# Mutational analysis of a nanobody against 3-demethylubiquinone-9 3-methyltransferase

The target was 3-demethylubiquinone-9 3-methyltransferase from Hyphomicrobiales, numbered sequentially along this chain: MKVLANIDFDGDCREAFTSYAEIVGGEIKAMISHRDMPGMAGDVQEDQKDRIIHAWIDIGDQALMGQDMQDFSGRKGMGVTVAADTKDEAKRIFDALADGGSVQIPFGEQPWSKGFGLLNDRWGVTWVIDTADAA

The starting binder was a nanobody (VHH), also numbered sequentially rather than by an antibody scheme: EVQLQASGGGLVQPGGSLRLSCAASGITGPPIYSSWYRQAPGKQREVVATIFANGIIVYQDSVEGRFTISRDMAKNTVYLQMNSLKPEDTAVYFCNAMVIGSDEKEYWGQGTQVTVSS

This is the structural model for those sequences.
């Protein structure tokens, strides 16, 4: 059994997923737009052809999927957790994702974690950043 | 090694139906996407349907509404249900898949002949 997250965007999937892959050290395995598939779904307008049908990032043995949703209505009550191996790596990831976004819980020590934070990135995705090291 | 086995072709009358199957073996995870292609005599191979890992499906304009792509993840098999077949659907049909692996290449099955003739 595999469980994979799928993150919907309204036009920002390529930019967001390219940034995510760099920040978390992932590898983009797919970034497929309507323009990459001519003759398919043939009523797609020119200004919609660069929207992403499917994006896929490998992150070690895990993955994230994304797309530009045609009937996008926003994101509610969800987020992605990254538990980095060290506090320094968690801090780097937190700061990089928070750039252009907003911070809900500043990255710092908690009773349960050497480093923990909560943010919304500049594309509106919610991230929990934690440290995997034992406290 | 990854291997794809396409089957289910045959001879049918116009308006008839066929169901193609593409069984995958040697895969280590779900395909990123799977597609059916077809090649008519003297024509270039063309994609007719694609199903992505996120569940999005796209069809070639000429088959939309008549063909249905689906998958059975437990059997690692992708299907193409072809309804309301027309003589212009006559072709060799090929399946392919993009799988996660060291070479990140698409894999192709052997063709299966579909002939629509009265």
């Amino acid at each position: 059994m595999k469980v994979l997250a799928n993150i919907d965007f309204d036009g920002d999937c390529r930019e967001a997923f390219t940034s995510y892959a760099e920040i978390v050290g992932g590898e983009i395995k797919a970034m497929i737009s309507h323009r990459d598939m001519p003759g398919m779904a043939g009523d797609v307008q020119e200004d919609q052809k660069d929207r992403i049908i499917h994006a896929w990032i490998d992150i070690g043995d895990q993955a994230l999927m994304g797309q530009d949703m045609q009937d996008f209505s926003g994101r509610k009550g969800m987020g992605v957790t990254v538990a980095a191996d060290t506090k320094d790596e968690a801090k780097r990831i937190f700061d990089a994702l928070a750039d252009g976004g907003s911070v809900q819980i500043p990255f710092g020590e908690q009773p349960w974690s050497k480093g923990f934070g909560l943010l919304n990135d500049r594309w509106g995705v919610t991230w929990v950043i934690d440290t995997a090291d034992a406290a | 090694e990854v291997q794809l086995q396409a089957s289910g072709g045959g001879l049918v009358q116009p308006g008839g139906s066929l169901r193609l199957s593409c069984a995958a073996s040697g895969i280590t995870g779900p395909p990123i996407y799977s597609s059916w292609y077809r090649q008519a005599p003297g024509k270039q191979r063309e994609v007719v349907a694609t199903i992505f890992a996120n569940g999005i499906i796209v069809y070639q304009d000429s088959v939309e509404g008549r063909f249905t792509i689906s998958r059975d993840m437990a059997k690692n098999t992708v299907y193409l249900q072809m309804n309301s077949l027309k003589p212009e659907d006559t072709a060799v049909y090929f399946c392919n898949a993009m799988v996660i692996g060291s070479d990140e290449k698409e894999y192709w099955g052997q063709g299966t002949q579909v002939t629509v003739s009265s």

The structures and the effects of mutation reported here were all computed; none has been tested at the bench.

## CDR2 and CDR1 facing I32, H54 and W56

The starting design served as the reference for the first mutant, F52R, in CDR2. The mutation is predicted to be strongly deleterious, and the reference was kept. In the reference, the binder's F52 lay against the target's I32, M37, I53 and H54, a largely hydrophobic surface. The mutant gave no reliable placement of R52, so its new contacts cannot be described. A plausible reason for the loss is that a charged side chain is poorly suited to a site that had held an aromatic ring.

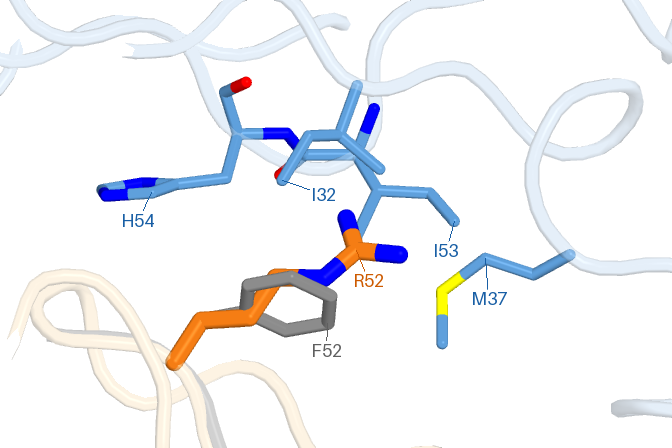
Close-up of F52R, with the variant laid onto the earlier design's pose: old side chain gray, new one orange, and target residues I32, M37, I53 and H54 blue. Dashes in these pictures mark polar contacts in a single prediction; a bond that most other predictions lack is treated as absent in the text.

The next mutant carried I32G, in CDR1 of the binder. Predicted affinity falls, though less severely than with F52R, and the reference again stood. The binder's I32 had packed against the target's K29 and W56. Glycine has no side chain with which to replace that packing, which probably accounts for the decline, although the model did not settle on a trustworthy position for the mutated residue.

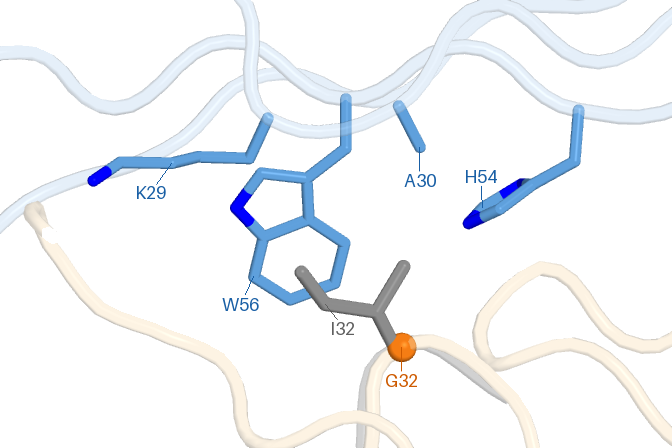
Close-up of I32G, with the variant laid onto the earlier design's pose, showing target residues K29, A30, H54 and W56.

## CDR1, CDR2 and CDR3 around K2, M65 and W56

Four mutations were then introduced together: P30D in CDR1, N54S in CDR2, and M98Y and G101D in CDR3. The combination is predicted to be beneficial, and this mutant became the reference. At position 54, the asparagine had hydrogen-bonded to the backbone of the target's I53 and to H54 and Q67, while also packing on H54. The serine gave up those interactions and rested on the target's M65 instead. D30 made only slight contact with the target's K2, as P30 had, and Y98 likewise kept the light touch on K29 seen with M98. Position 101 had no lasting contact before or after. Elsewhere, the binder's V58 gained packing on A41 and its D61 on G42. The contacts do not show which mutation was responsible for the improvement, and the loss of hydrogen bonds at position 54 makes it less obvious still.

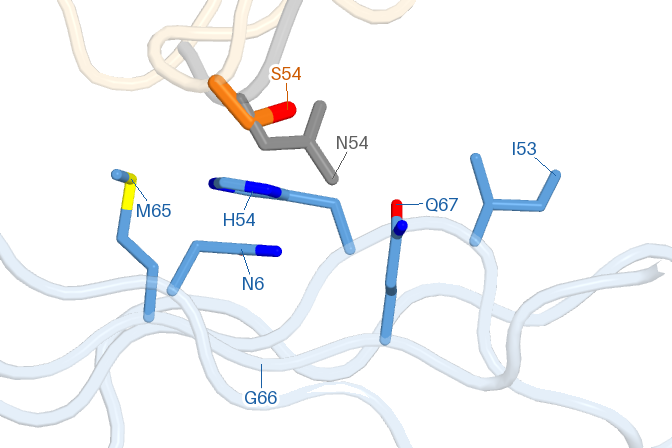
Close-up of N54S, showing target residues N6, I53, H54, M65, G66 and Q67.

I32Y returned to the CDR1 isoleucine, this time in the new reference. The modelled interface deteriorates sharply, so the isoleucine was retained. It had been packed against the target's K29 and W56, whereas the tyrosine could not be placed with confidence. Tyrosine is larger and more polar than isoleucine, and glycine is far smaller; a site that needs a medium-sized hydrophobic side chain would explain both results at this position.

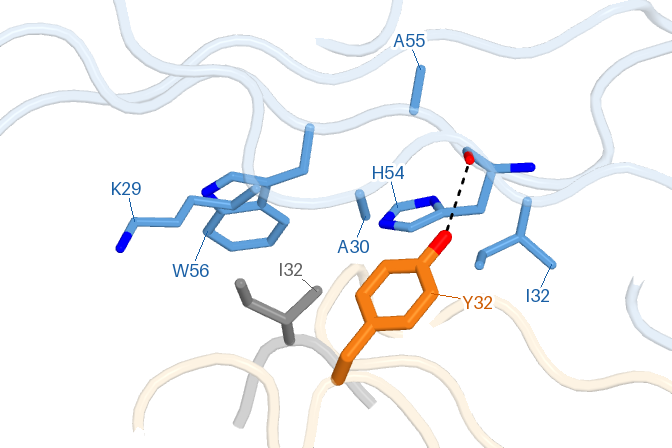
Close-up of I32Y, showing target residues K29, A30, I32, H54, A55 and W56.

In CDR3, I100A shortened a hydrophobic side chain. This mutation is predicted to be beneficial, and it was carried forward. I100 had made only glancing contact with the target's W56 and D58 in the reference; A100 packed more firmly on W56, though it no longer reached D58. The smaller side chain may simply fit better beside the bulky tryptophan.

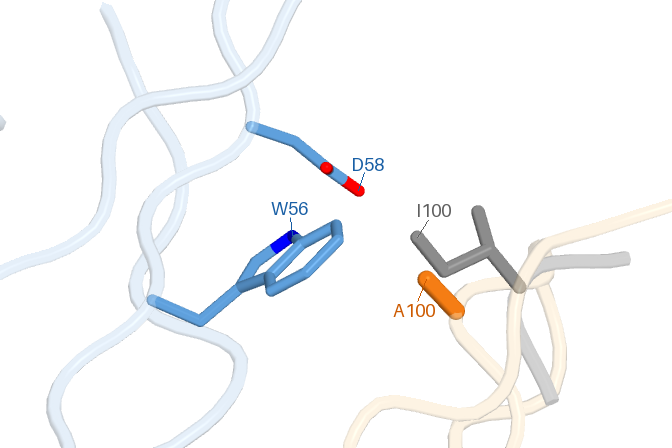
Close-up of I100A, showing target residues W56 and D58.

## The CDR2 stretch along M37, M40, A41 and I53

Y59W exchanged one large aromatic residue for another near the end of CDR2. It is predicted to be neutral, and the reference did not change. The binder's residue 59 met the target's A41 through a hydrogen bond between the two backbones, and that bond was present with either side chain. Because the contact does not depend on the side chain, a small effect is unsurprising.

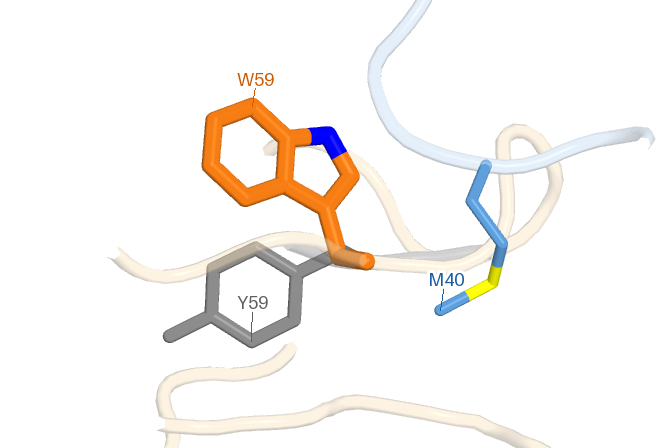
Close-up of Y59W, showing target residue M40.

One position earlier, V58D placed an acidic group where a small hydrophobic one had been. Predicted affinity falls steeply, and valine stayed in the reference. V58 had packed on the target's M37, M40 and A41, but D58 kept only M40. The binder's F52 also lost its contact with M37, and the backbone hydrogen bond between the binder's Y59 and the target's A41 disappeared. A negative charge set among hydrophobic residues is the likeliest cause.

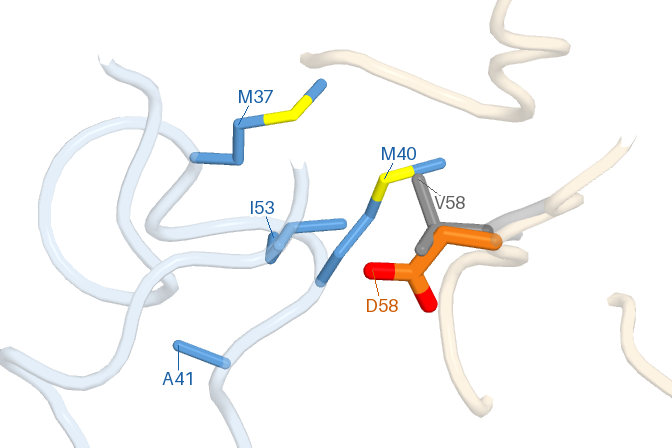
Close-up of V58D, showing target residues M37, M40, A41 and I53.

I56R, also in CDR2, replaced a hydrophobic side chain with a long, positively charged one. The modelled interface improves, and R56 entered the reference. I56 had packed on the target's I53 and Q67. R56 still packed on I53, and its side chain added hydrogen bonds to the backbones of I53 and D68 and to Q67. The binder's V58 also gained contact with I53, while its T50 lost contact with M37. Arginine's length and its capacity for several hydrogen bonds probably suit this more polar edge of the site.

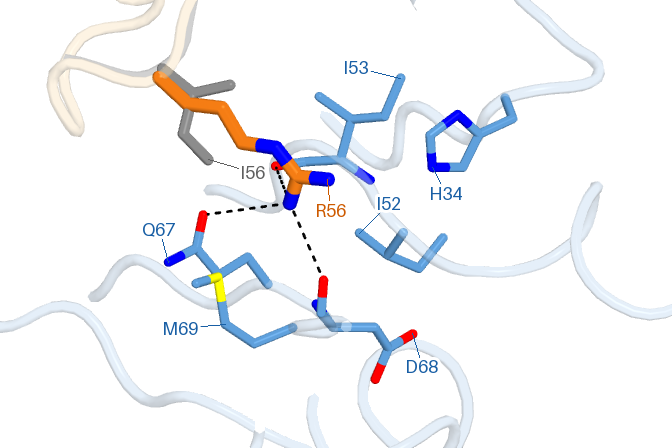
Close-up of I56R, showing target residues H34, I52, I53, Q67, D68 and M69.

## CDR2 against I53, H54 and M65

F52H tested a smaller, more polar ring at the CDR2 phenylalanine. It is predicted to be strongly deleterious, and F52 remained in the reference. The phenylalanine was still packed on the target's I32, M37, I53 and H54; no dependable position emerged for the histidine. Taken with F52R, this suggests that an aromatic ring alone is not enough here and that its hydrophobic character matters too.

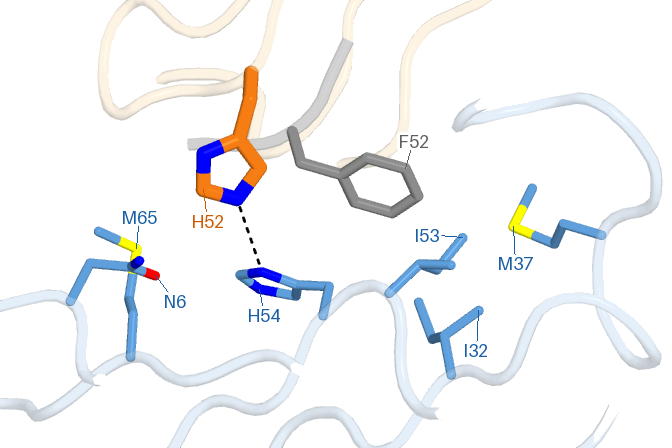
Close-up of F52H, showing target residues N6, I32, M37, I53, H54 and M65.

A53P changed the neighbouring CDR2 residue, and predicted affinity falls; the reference was left as it was. The contacts at the site itself would not have suggested this. A53 had packed only on the target's W56, while P53 packed on H54, W56 and M65. Around it, the backbone of the binder's I32 gained a hydrogen bond to H54, and T50 regained contact with M37. Against these gains, F52 lost M37 and R56 lost its hydrogen bond to the backbone of I53. Those losses may have outweighed the gains, but the contacts alone do not settle the matter.

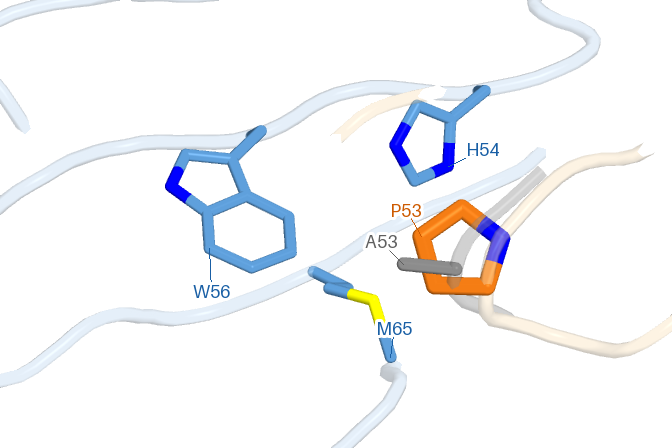
Close-up of A53P, showing target residues H54, W56 and M65.

The following mutant combined Y33F in CDR1 with F52G, S54R and Y59L in CDR2. It is predicted to be strongly deleterious, and none of the four mutations was kept. In the reference, Y33 packed on the target's I32, F52 held its four hydrophobic and histidine contacts, S54 lightly touched N6, H54, M65 and Q67, and Y59 shared its backbone hydrogen bond with A41. None of the substituted residues could be placed reliably. Removing the F52 ring may well have contributed, given the two single mutants at that position, but the combination does not isolate its share.

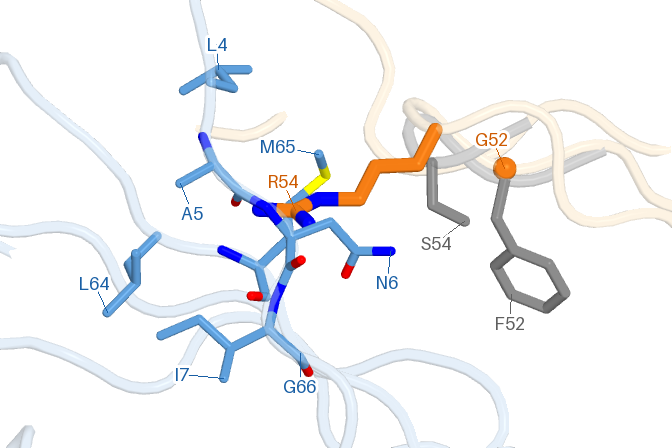
Close-up of S54R and F52G, with the variant laid onto the earlier design's pose, showing target residues L4, A5, N6, I7, L64, M65 and G66.

## CDR1 and CDR3 beside K2 and K29

D30N removed the negative charge from CDR1 position 30. The effect is predicted to be neutral, and D30 stayed. By this stage D30 packed on the target's K2 and W56 and formed a salt bridge with K2; N30 had no lasting contact with the target, and the binder's Q60 also lost its packing on M40. The salt bridge therefore appears to add little to predicted binding, perhaps because it is exposed to solvent.

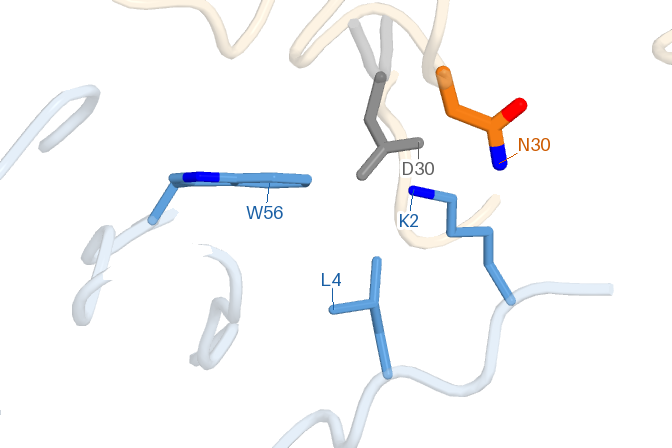
Close-up of D30N, showing target residues K2, L4 and W56.

Y98L, in CDR3, is likewise predicted to make no real difference, and the tyrosine was retained. The side chain of Y98 had hydrogen-bonded to the backbone of the target's K29, whereas L98 only grazed that residue. The binder's F52 also lost its contact with M37. Leucine cannot form the side-chain hydrogen bond, so that bond seems not to be essential in the model.

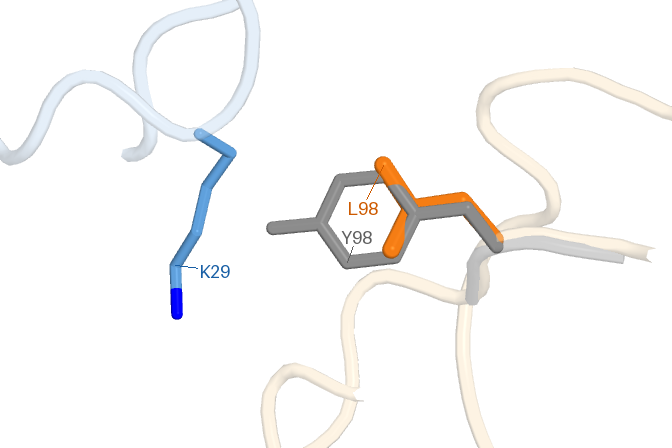
Close-up of Y98L, showing target residue K29.

## CDR1 and CDR2 across I32, H54 and M40

Another combination joined Y33W in CDR1 to F52G, S54K and V58T in CDR2. The modelled interface deteriorates severely, and the reference was unchanged. The original residues included Y33 on the target's I32, F52 on I32, M37, I53 and H54, and V58 on M37, M40, A41 and I53, with S54 touching its neighbours lightly. No confident arrangement was found for the replacements. Loss of the F52 ring is again a reasonable suspect, but the four effects cannot be separated.

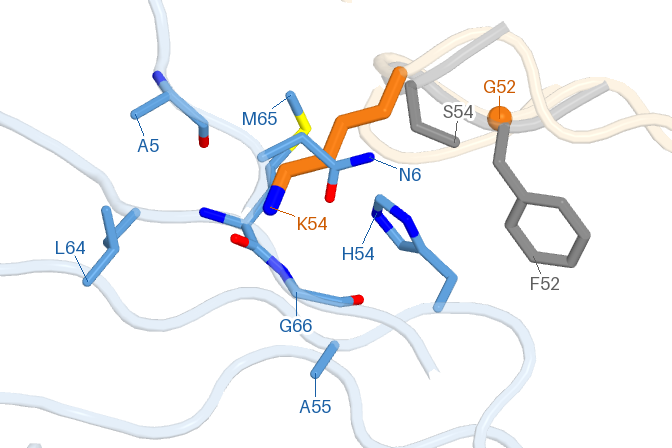
Close-up of S54K and F52G, with the variant laid onto the earlier design's pose, showing target residues A5, N6, H54, A55, L64, M65 and G66.

Y59I replaced the CDR2 tyrosine with an aliphatic residue and is predicted to be neutral, so Y59 was kept. The backbone hydrogen bond to the target's A41 persisted, as it had with tryptophan. Both single mutants fit a position where the backbone, not the side chain, makes the main contact.

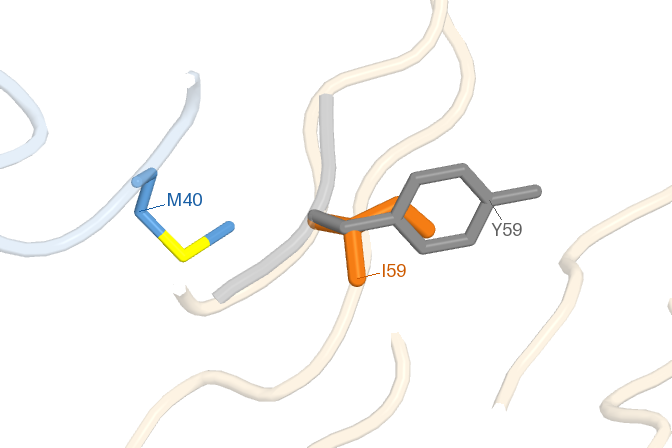
Close-up of Y59I, showing target residue M40.

## CDR3 between E27 and K29

E104G removed an acidic side chain from CDR3. Predicted affinity is essentially unchanged, and the reference kept its glutamate. E104 had packed on the target's K29 and formed a salt bridge with it, but it also lay close to the like-charged E27. G104 made only faint contact with K29. Attraction to one residue and repulsion from the other may roughly cancel.

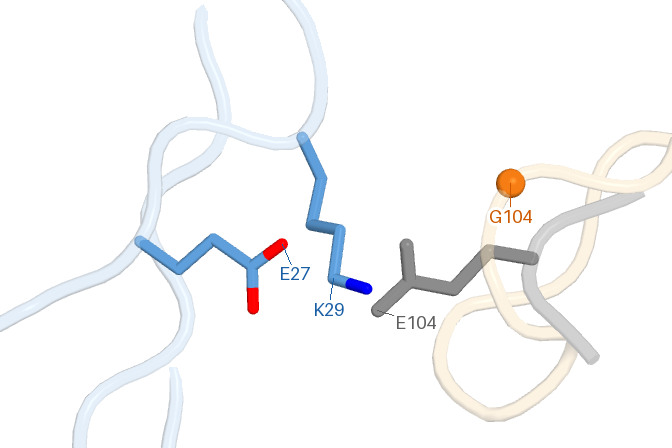
Close-up of E104G, showing target residues E27 and K29.

## The final interface

The best design was therefore the reference that had gained I56R, which also carried P30D, N54S, M98Y, I100A and G101D. It is predicted to be far better than the starting design, with moderate confidence in its modelled interface.

Final binder: EVQLQASGGGLVQPGGSLRLSCAASGITGDPIYSSWYRQAPGKQREVVATIFASGRIVYQDSVEGRFTISRDMAKNTVYLQMNSLKPEDTAVYFCNAYVADSDEKEYWGQGTQVTVSS

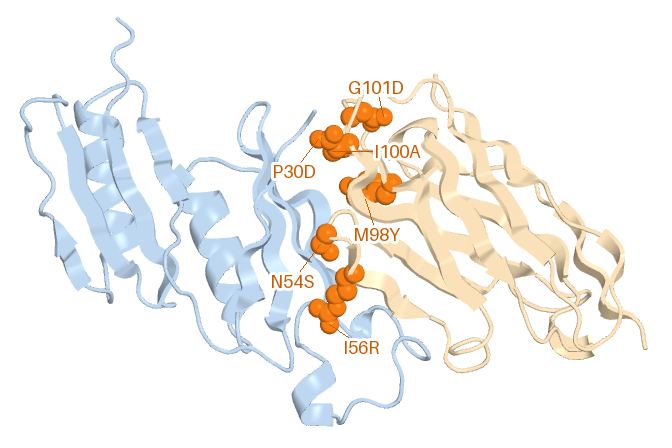
The whole final complex, with the target pale blue, the binder pale orange, and the side chains that differ from the start shown as orange spheres.

## What this target favours in a binder

The predictions favour a hydrophobic centre. Position 52 calls most clearly for phenylalanine, against the target's I32, M37, I53 and H54: arginine and histidine were both strongly unfavourable, and glycine appeared only in failing combinations. Position 32 favours isoleucine against K29 and W56, with glycine too small and tyrosine apparently too large or too polar. Position 58 favours valine beside M37, M40, A41 and I53, and an acidic residue should be avoided there; threonine was never tested alone.

Around that centre, the needs differ. Position 56 favours arginine, which can pack on I53 while hydrogen-bonding to the backbones of I53 and D68 and to Q67. Position 100 favours a small alanine against W56, and position 53 favours alanine over proline. Position 59 tolerates tyrosine, tryptophan or isoleucine, provided the backbone bond to A41 is preserved.

Polar contacts with K2 and K29 looked optional: D30, Y98 and E104 could each be replaced singly with little predicted cost. The benefit of P30D, N54S, M98Y and G101D belongs to the group, and no single member can be credited. The predictions thus favour protecting the hydrophobic centre first, then adding hydrogen bonds at its edge, without assuming that every new contact or salt bridge will help.